The target is UPF0235 protein MBMB1_0306 from Methanobacteriales.

Target sequence: MQAVKTTPQGITVMIEVSPKSDQFQITGYNKWRKTLEVKIKSPPTKGKANKELMKEFSQLTGHITDIVTGHKSRQKTILIHDMDEKSFNKILKDLNLIFD

Starting nanobody, numbered sequentially along the chain: QVQLVESGGGLVQAGGSLRLSCAASGFTIDYHNMAWYRQAPGKEREWVAAIAFDGSLTRYADSVKGRFTISRDNAKNTVYLQMNSLKPEDTAVYYCNVDLPDDGDYLRSYWGQGTQVTVSA

Modelled complex:
């Protein structure tokens, strides 16, 4: 999956965020934009969306998450520290999110 | 002005303990992930421990796991590193770190001046 890249610090994941949803949820993969599609509960207000993303991805993976780019955009890159692509893909698979 | 000030370093015998403090000013730590790094002479700076902005998750390098504990006190705007069962290979300058967003849509790393920890055999 081309949304995920290995770096010395862990992995980066390109995401596209839909705010004001009923729940946090990874919903799919956009192969044209090469982004994971993510719904969040927070409004698009500066800071709230980013805090929810950091908290939810950290809880999901067990690894600390930062927003690297796209702080003001629906298209964001996150860094999941000390994680590898295989472990992240297994988490997605366990959520029944299997992408080519 | 963002500032991080480490303290609590010193000379200790192997098997001993030290508690490092990182006092932050110019920003509120309760919204940011915080980390400790260290650098031994002639080596690259290496990550030691990290704590999530809400305190819900801590992570450690394999070399310190089970011996070091990172914690935060948001009321004092301070992060701690409790170091137990110290070994000579823990000898290094220890740095507190935070990454803060800037207007360029990137994270900028901020570092303290460091505090020396020396562990004698």
């Amino acid at each position: 999956m081309q949304a995920v890249k290995t770096t010395p610090q862990g992995i980066t994941v390109m995401i596209e965020v839909s705010p004001k949803s009923d729940q946090f949820q990874i919903t799919g993969y956009n192969k044209w934009r090469k982004t994971l599609e993510v719904k969040i509960k927070s409004p698009p207000t500066k800071g709230k969306a980013n805090k929810e993303l950091m908290k939810e991805f950290s809880q999901l993976t067990g690894h600390i998450t930062d927003i690297v780019t796209g702080h003001k955009s629906r298209q964001k890159t996150i860094l999941i520290h000390d994680m590898d692509e295989k472990s992240f893909n297994k988490i997605l698979k366990d959520l029944n999110l299997i992408f080519d | 002005q963002v500032q991080l000030v480490e303290s609590g370093g010193g000379l200790v015998q192997a098997g001993g303990s030290l508690r490092l403090s990182c006092a932050a000013s110019g920003f509120t730590i309760d919204y940011h992930n915080m980390a400790w790094y260290r650098q031994a002479p002639g080596k690259e700076r290496e990550w030691v421990a990290a704590i999530a902005f809400d305190g819900s998750l801590t992570r450690y390098a394999d070399s310190v796991k089970g011996r070091f504990t990172i914690s935060r006190d948001n009321a004092k705007n301070t992060v701690y590193l409790q170091m137990n069962s110290l070994k000579p290979e823990d000898t290094a300058v220890y740095y507190c770190n935070v990454d803060l967003p800037d207007d360029g849509d990137y994270l900028r790393s901020y570092w303290g001046q460091g505090t020396q920890v020396t562990v004698s055999a």

Nothing here rests on measurement: every structure and every outcome is a computed prediction.

## Round 1: Pro101Leu

Q: In the starting design, our first parent sequence, Pro101 of CDR3 rests against the target's His71. What does Pro101Leu do?

A: It brings a large predicted loss, and the variant cannot be placed on the target with confidence. Proline restricts the backbone in a way leucine does not, so it may be holding CDR3 in shape. The parent sequence stays.

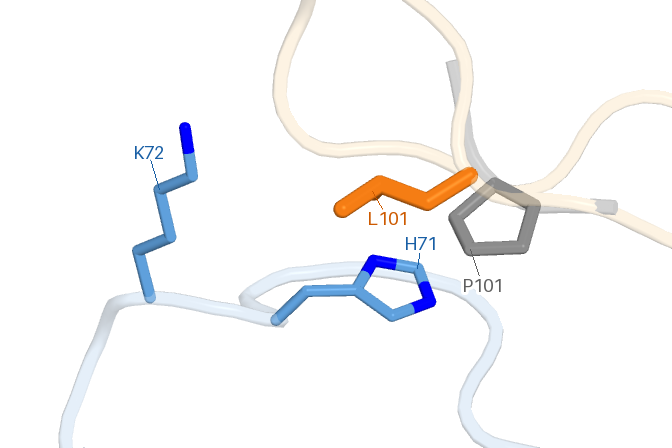
Pro101Leu beside the target's His71 and Lys72, with the old side chain in gray, the new one in orange and target residues in blue. Dashes in these pictures mark polar contacts in a single prediction; only those that persist from model to model count as bonds in the text.

## Round 2: Ala52Val/Leu57Phe

Q: In CDR2, Ala52 grazes the target's Ile64, while Leu57 lies across the target's Gly62, His63 and Ile64. How does Ala52Val/Leu57Phe fare?

A: The pair ranks lower and is dropped. Val52 settles against Ile64, and Phe57 keeps the leucine's partners while reaching the target's Ser58. The binder's Ala50 and Leu107 also gain contact, with the target's Ile64 and Val68 respectively. These added contacts do not explain the loss, and neither substitution can be singled out.

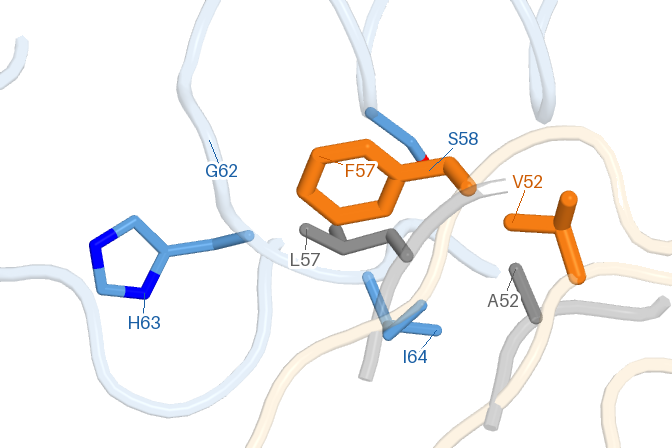
Ala52Val/Leu57Phe with the target's Ser58, Gly62, His63 and Ile64.

## Round 3: Phe53Tyr

Q: Phe53 of CDR2 sits against Met54 and Lys55 on a target helix. What follows from Phe53Tyr?

A: The substitution is predicted to be harmful, so Phe53 remains. No reliable binding mode emerges. Tyrosine differs only by a hydroxyl, which may be poorly accommodated beside methionine and the hydrocarbon stem of lysine.

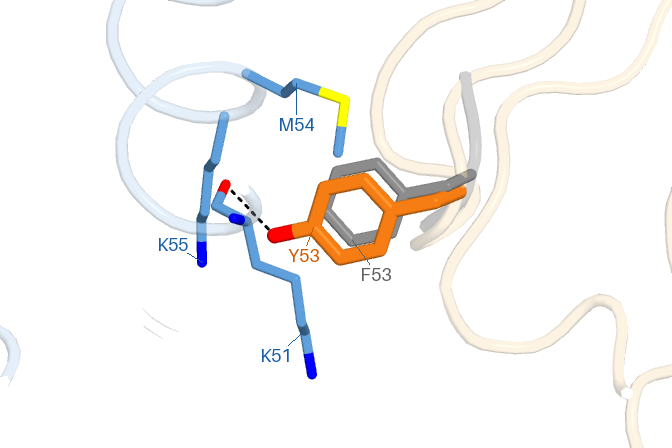
Phe53Tyr near the target's Lys51, Met54 and Lys55.

## Round 4: Ala50Glu

Q: Ala50 of CDR2 makes only glancing contact with the target's Ile64. What is the effect of Ala50Glu?

A: It is predicted to be harmless, but offers no clear gain and is not kept. Glu50 leans on Ile64, while the binder's Leu57 reaches the target's Ser58 and its Leu107 meets the target's Val68. There appears to be room for a longer side chain, although the new charge forms no salt bridge with the target.

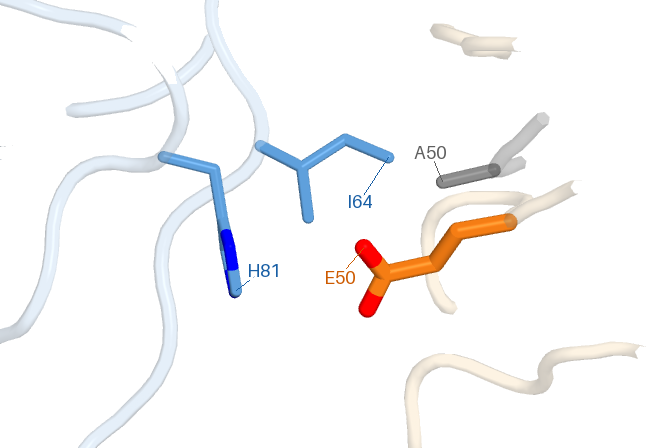
Ala50Glu alongside the target's Ile64 and His81.

## Round 5: Tyr31Ile/Phe53Trp

Q: Tyr31 of CDR1 lies against the target's Lys51, and the binder's Phe53 against the target's Met54 and Lys55. Where does Tyr31Ile/Phe53Trp land?

A: It underperforms in silico and is set aside. Ile31 still touches Lys51. Trp53 contacts Lys51 and Met54 but gives up Lys55, and the binder's Leu107 picks up the target's Val68. The larger ring may fit the helix less well, though the isoleucine could equally be responsible.

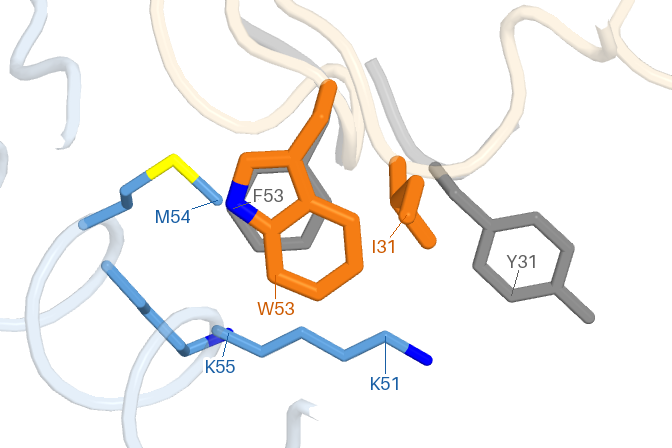
Tyr31Ile/Phe53Trp facing the target's Lys51, Met54 and Lys55.

## Round 6: Leu107Asn

Q: Leu107 of CDR3 rests on Asp66 in a target strand. What happens with Leu107Asn?

A: The modelled interaction gets stronger, and this variant becomes the parent sequence. Asn107 hydrogen-bonds to the backbone of the target's Ile67 and to the target's His71. A compact amide probably suits this spot because it can pair with polar groups along the strand, which leucine's hydrocarbon side chain cannot do.

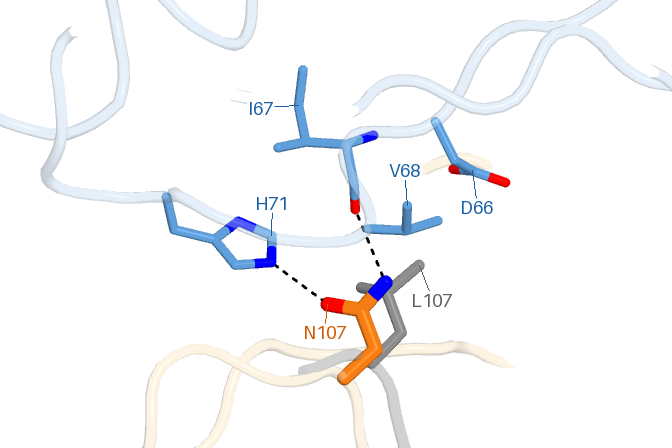
Leu107Asn among the target's Asp66, Ile67, Val68 and His71.

## Round 7: Tyr31Lys

Q: In the current parent sequence, Tyr31 of CDR1 only brushes the target's Gly47, Lys51 and Met54. How does Tyr31Lys compare?

A: It ranks far lower and is discarded. Lys31 retains just a faint contact with Met54, while the binder's Arg59 comes to rest on the target's His63. Charge repulsion is a plausible cause, since the target already presents Lys46 and Lys51 in this neighborhood.

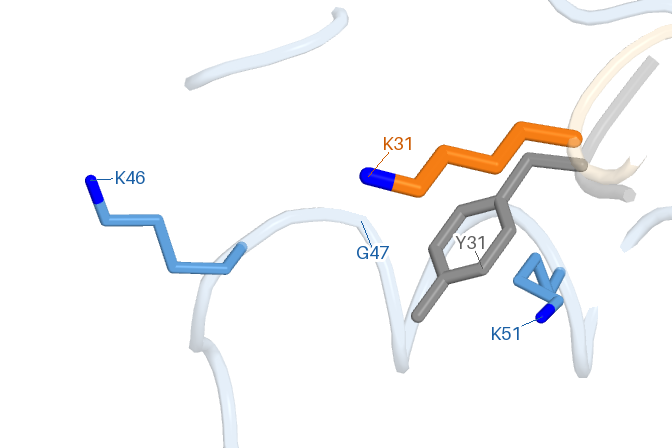
Tyr31Lys near the target's Lys46, Gly47 and Lys51.

## Round 8: Arg59Pro/Tyr106Lys

Q: Arg59 of CDR2 contacts the target's Ile64, and Tyr106 of CDR3 leans on the target's Thr69. What comes of Arg59Pro/Tyr106Lys?

A: The result is a predicted gain, and both substitutions join the parent sequence. Pro59 stays against Ile64, whereas Lys106 merely skims the target's Val68. The binder's Ala52 now sits against Ile64 too, and its Leu57 reaches the target's Ser58. Proline may help CDR2 settle around the isoleucine, but its contribution cannot be separated from the lysine's.

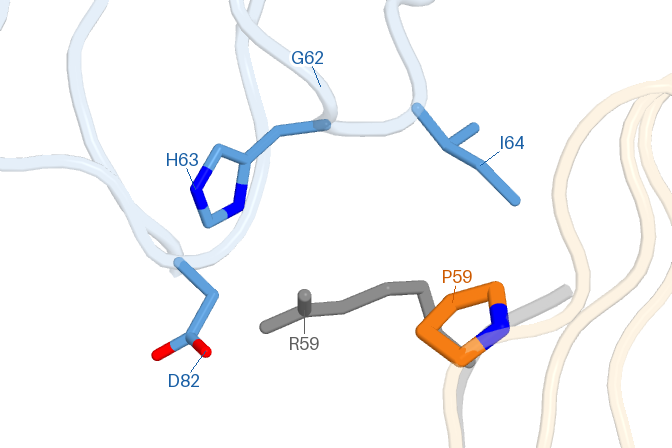
Arg59Pro with the target's Gly62, His63, Ile64 and Asp82.

## Round 9: Asn33Tyr

Q: Asn33 of CDR1 touches the target's Ile64 and hydrogen-bonds to the target's Thr65 backbone and to its Asp66. What does Asn33Tyr do?

A: The variant underperforms badly in silico, so Asn33 stays. No dependable complex is predicted. A bulky ring probably cannot reproduce the short amide's hydrogen bonds and may keep the nanobody from approaching the strand.

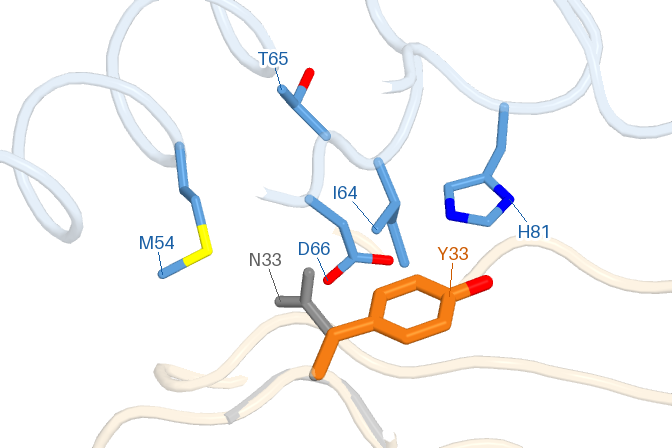
Asn33Tyr, overlaid on the parent sequence's pose, with the target's Met54, Ile64, Thr65, Asp66 and His81.

## Round 10: Leu57Ser

Q: Leu57 of CDR2 now spans the target's Ser58, Gly62, His63 and Ile64. How does Leu57Ser fare?

A: The modelled interaction gets much weaker, and leucine is retained. Ser57 holds on to Ile64 alone, although the binder's Asn107 adds contact with the target's Val68. Serine is probably too small and polar to cover the surface where the target's helix runs into a loop.

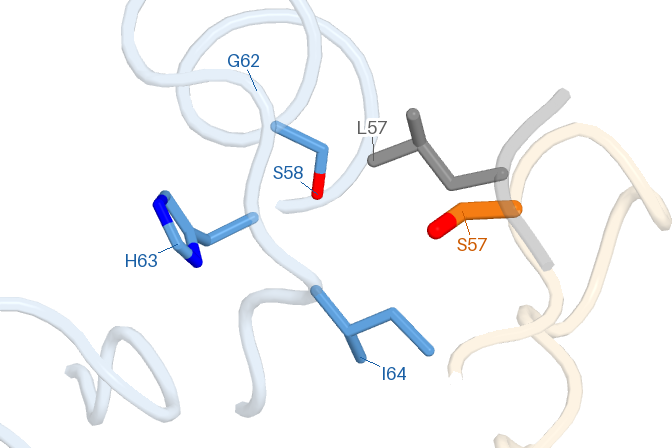
Leu57Ser opposite the target's Ser58, Gly62, His63 and Ile64.

## Round 11: Asn107Tyr

Q: Asn107 of CDR3 hydrogen-bonds to the target's Ile67 backbone and to its His71. What is the effect of Asn107Tyr?

A: A large predicted loss leaves the parent sequence unchanged. Tyr107 presses against the same residues without those hydrogen bonds. A new backbone-to-backbone hydrogen bond between the binder's Asp105 and the target's Gly70 does not compensate. As with the original leucine, bulk seems a poor substitute for well-placed polar pairing.

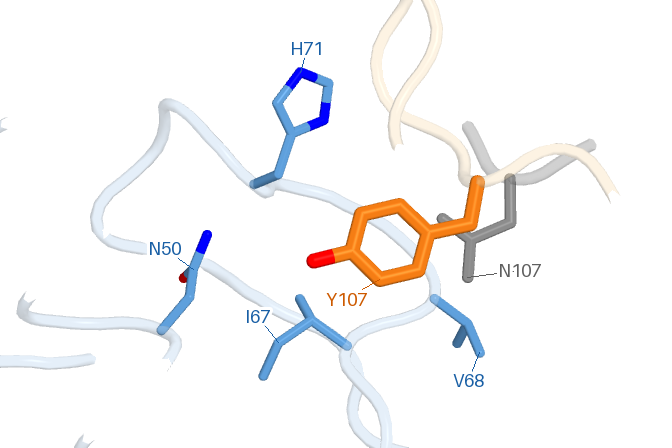
Asn107Tyr beside the target's Asn50, Ile67, Val68 and His71.

## Round 12: Ile51Phe/Leu57Asn

Q: In CDR2, Ile51 lightly touches the target's Ile64, and Leu57 covers the target's Ser58, Gly62, His63 and Ile64. What follows from Ile51Phe/Leu57Asn?

A: This pair is predicted to be very harmful and is not carried forward. Phe51 has no consistent target contact, and Asn57 only grazes the patch that leucine covered. Losing nonpolar coverage would echo the serine result, but Phe51 might also disturb the nanobody's own structure.

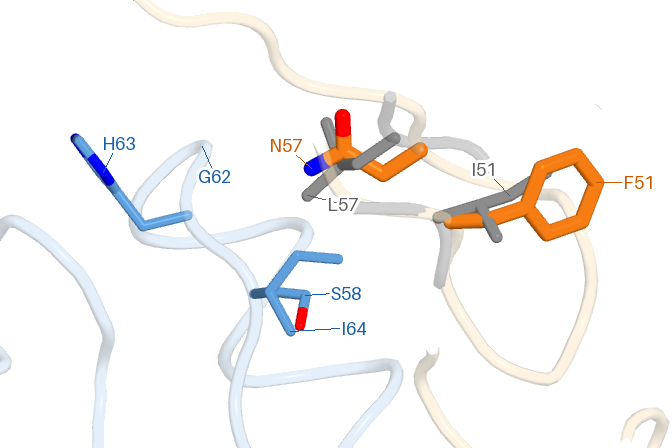
Ile51Phe/Leu57Asn with the target's Ser58, Gly62, His63 and Ile64.

## Round 13: Phe53Tyr/Leu57Ile

Q: The binder's Phe53 now lies along the target's Lys51, Met54 and Lys55, with the binder's Leu57 on the target's Ser58, Gly62, His63 and Ile64. Where does Phe53Tyr/Leu57Ile land?

A: It ranks much lower, and neither substitution is kept. Tyr53 stays on Lys51 and Met54 and hydrogen-bonds to the Lys51 backbone, but lets go of Lys55. Ile57 loses Gly62. Tyrosine alone was unfavorable in an earlier parent sequence, so it probably contributes; isoleucine's different branching may add to the cost.

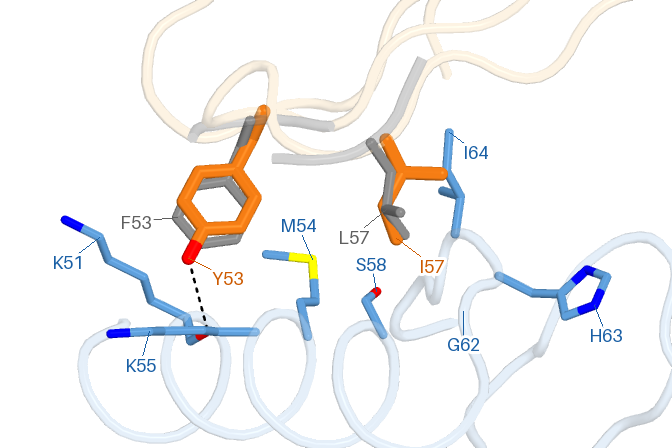
Phe53Tyr/Leu57Ile along the target's Lys51, Met54, Lys55, Ser58, Gly62, His63 and Ile64.

## Round 14: Phe53Glu/Asp105Thr

Q: Phe53 of CDR2 contacts the target's Lys51, Met54 and Lys55. Asp105 of CDR3 rests on the target's Gly70 and hydrogen-bonds to the backbone of Gly70 and neighboring His71. What happens with Phe53Glu/Asp105Thr?

A: The predicted loss is large, so the parent sequence stands. The variant finds no convincing position on the target. Glutamate might seem a match for the lysines, but it removes the ring that covered their stems and the methionine. Threonine may also fit the target loop poorly, and the two effects cannot be disentangled.

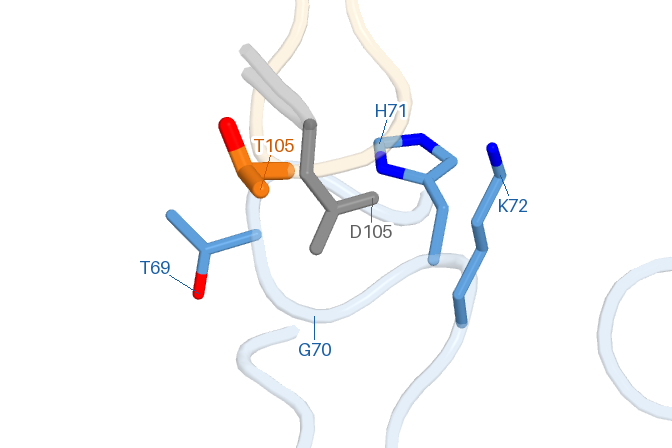
Asp105Thr near the target's Thr69, Gly70, His71 and Lys72.

## Round 15: Asp105Asn

Q: The binder's Asp105 still sits on the target's Gly70, hydrogen-bonded to the Gly70 and His71 backbone. What does Asp105Asn do?

A: It ranks about level with the parent sequence, which keeps its aspartate. Asn105 makes only light contact with the target's Val68, Thr69, Gly70 and His71. The missing hydrogen bonds would suggest a loss, so the contacts do not explain this result. The negative charge appears dispensable, at least when the shape is similar.

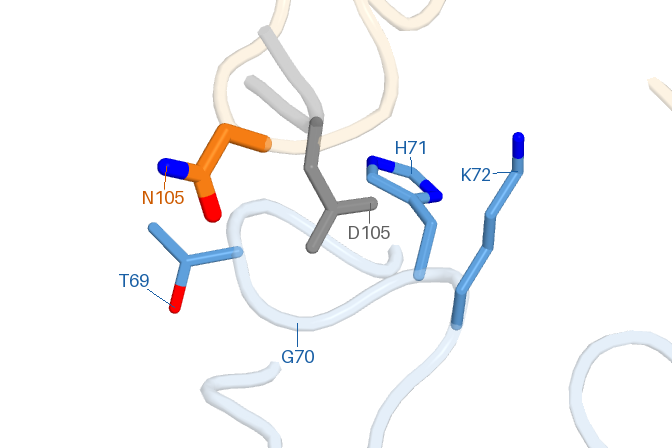
Asp105Asn beside the target's Thr69, Gly70, His71 and Lys72.

## Round 16: Tyr31Ser/Ala52Ser

Q: Tyr31 of CDR1 leans on the target's Lys51, and Ala52 of CDR2 on the target's Ile64. How does Tyr31Ser/Ala52Ser compare?

A: It outperforms the parent sequence in silico and takes its place. Ser31 still touches Lys51 and Ser52 still touches Ile64, so the contacts offer no clear explanation. A small, uncharged residue may sit more easily beside the lysine, but neither serine is tested alone.

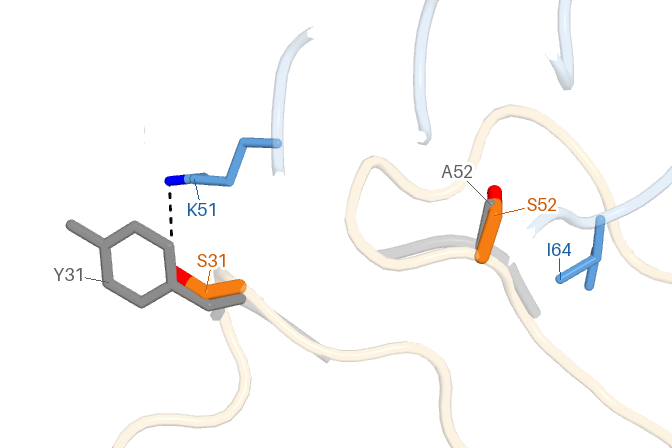
Tyr31Ser/Ala52Ser with the target's Lys51 and Ile64.

## Round 17: Asp54Trp

Q: Asp54 of CDR2 formed a salt bridge with the target's Lys55 in the starting design and now only brushes it. What comes of Asp54Trp?

A: The modelled interaction gets weaker, and Asp54 stays. Trp54 spreads over the target's Met54, Lys55 and Ser58, while the binder's Ser52 loses its contact with the target's Ile64. The large ring may shift CDR2, and it removes a negative charge that could attract the lysine even at a distance.

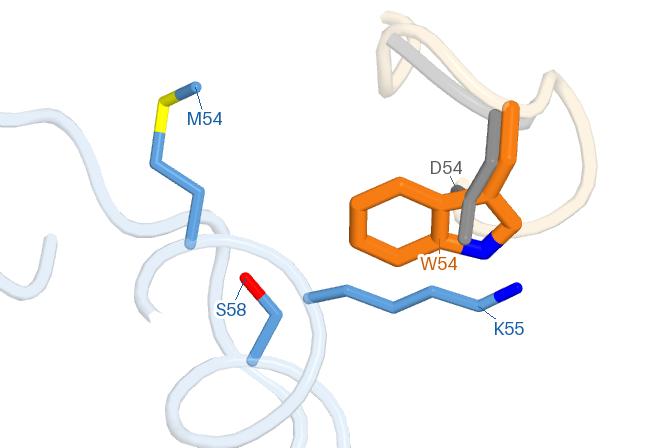
Asp54Trp facing the target's Met54, Lys55 and Ser58.

## Round 18: Ser31Arg/Ala50Gly

Q: Ser31 of CDR1 touches the target's Lys51, and Ala50 of CDR2 skims the target's Ile64. What is the effect of Ser31Arg/Ala50Gly?

A: The pair underperforms by a wide margin in silico and is dropped. The nanobody docks differently: Arg31 has no lasting target contact, and Gly50 just reaches the target's Asp94. Repulsion near Lys51 would agree with the Tyr31Lys result, though glycine could also loosen CDR2.

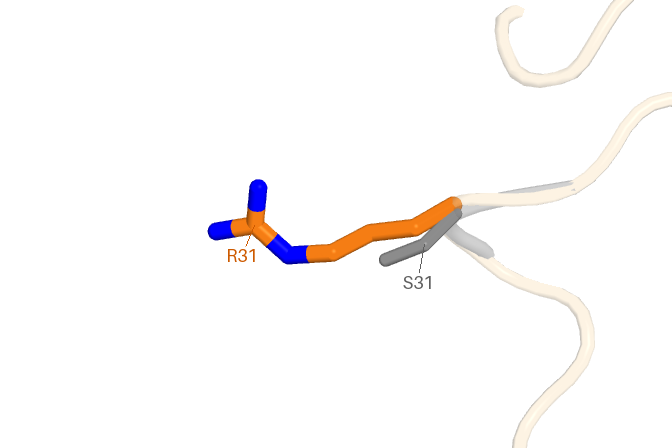
Ser31Arg, with the old binder overlaid on the new pose and no target residue close enough to draw.

## Round 19: Asn33Tyr/Asn107Phe

Q: The binder's Asn33 touches the target's Ile64 and hydrogen-bonds to the target's Thr65 backbone and Asp66. The binder's Asn107 hydrogen-bonds to the target's Ile67 backbone and His71. How does Asn33Tyr/Asn107Phe fare?

A: It is predicted to be strongly harmful and is not adopted. No trustworthy binding mode is found. Asn33Tyr had that effect alone, so phenylalanine's share is unknown, although its side chain cannot make the hydrogen bonds of Asn107.

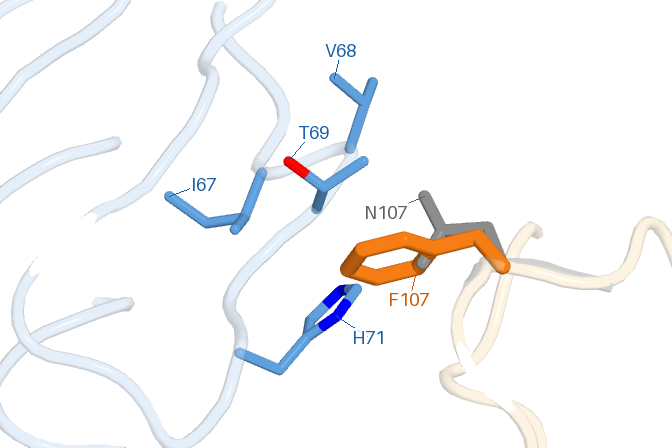
Asn107Phe, overlaid on the parent sequence's pose, with the target's Ile67, Val68, Thr69 and His71.

## The final design

The best design overall comes from round 16 and carries Tyr31Ser/Ala52Ser/Arg59Pro/Tyr106Lys/Leu107Asn. It ranks far higher than the starting nanobody, and its interface is predicted with confidence.

Final sequence: QVQLVESGGGLVQAGGSLRLSCAASGFTIDSHNMAWYRQAPGKEREWVAAISFDGSLTPYADSVKGRFTISRDNAKNTVYLQMNSLKPEDTAVYYCNVDLPDDGDKNRSYWGQGTQVTVSA

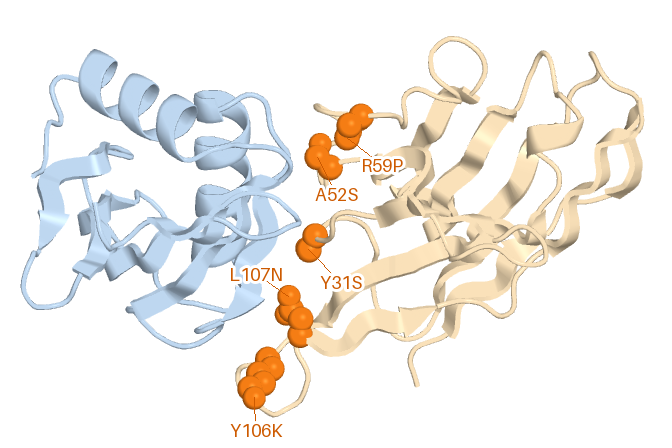
The whole final complex, with the target in pale blue, the binder in pale orange and side chains that differ from the start as orange spheres.

## What this target wants from a binder

Along the target's strand and the following loop, the predictions favor compact polar side chains. The binder's Asn33 pairs with the target's Thr65 backbone and Asp66, and its Asn107 with the Ile67 backbone and His71. The binder's Pro101 also rests on His71 and is preferred over leucine. Binder position 105, facing the target's Thr69 to His71, accepts aspartate or asparagine.

Around the target's helix and Ile64, the predictions favor nonpolar groups of a particular shape: the binder's Phe53 against the target's Lys51, Met54 and Lys55, and its Leu57 across the target's Gly62, His63 and Ile64. The binder's Ser52 and Pro59 also touch Ile64, and its Ser31 meets Lys51, though each arrived as part of a pair.

The predictions argue against positive charge at binder position 31, aromatic rings at 33 and 107, tryptophan at 54, tyrosine at 53 and small polar residues at 57. Added bulk often makes new contacts without a predicted gain, so matching the local shape and chemistry appears to matter more than touching more of the target.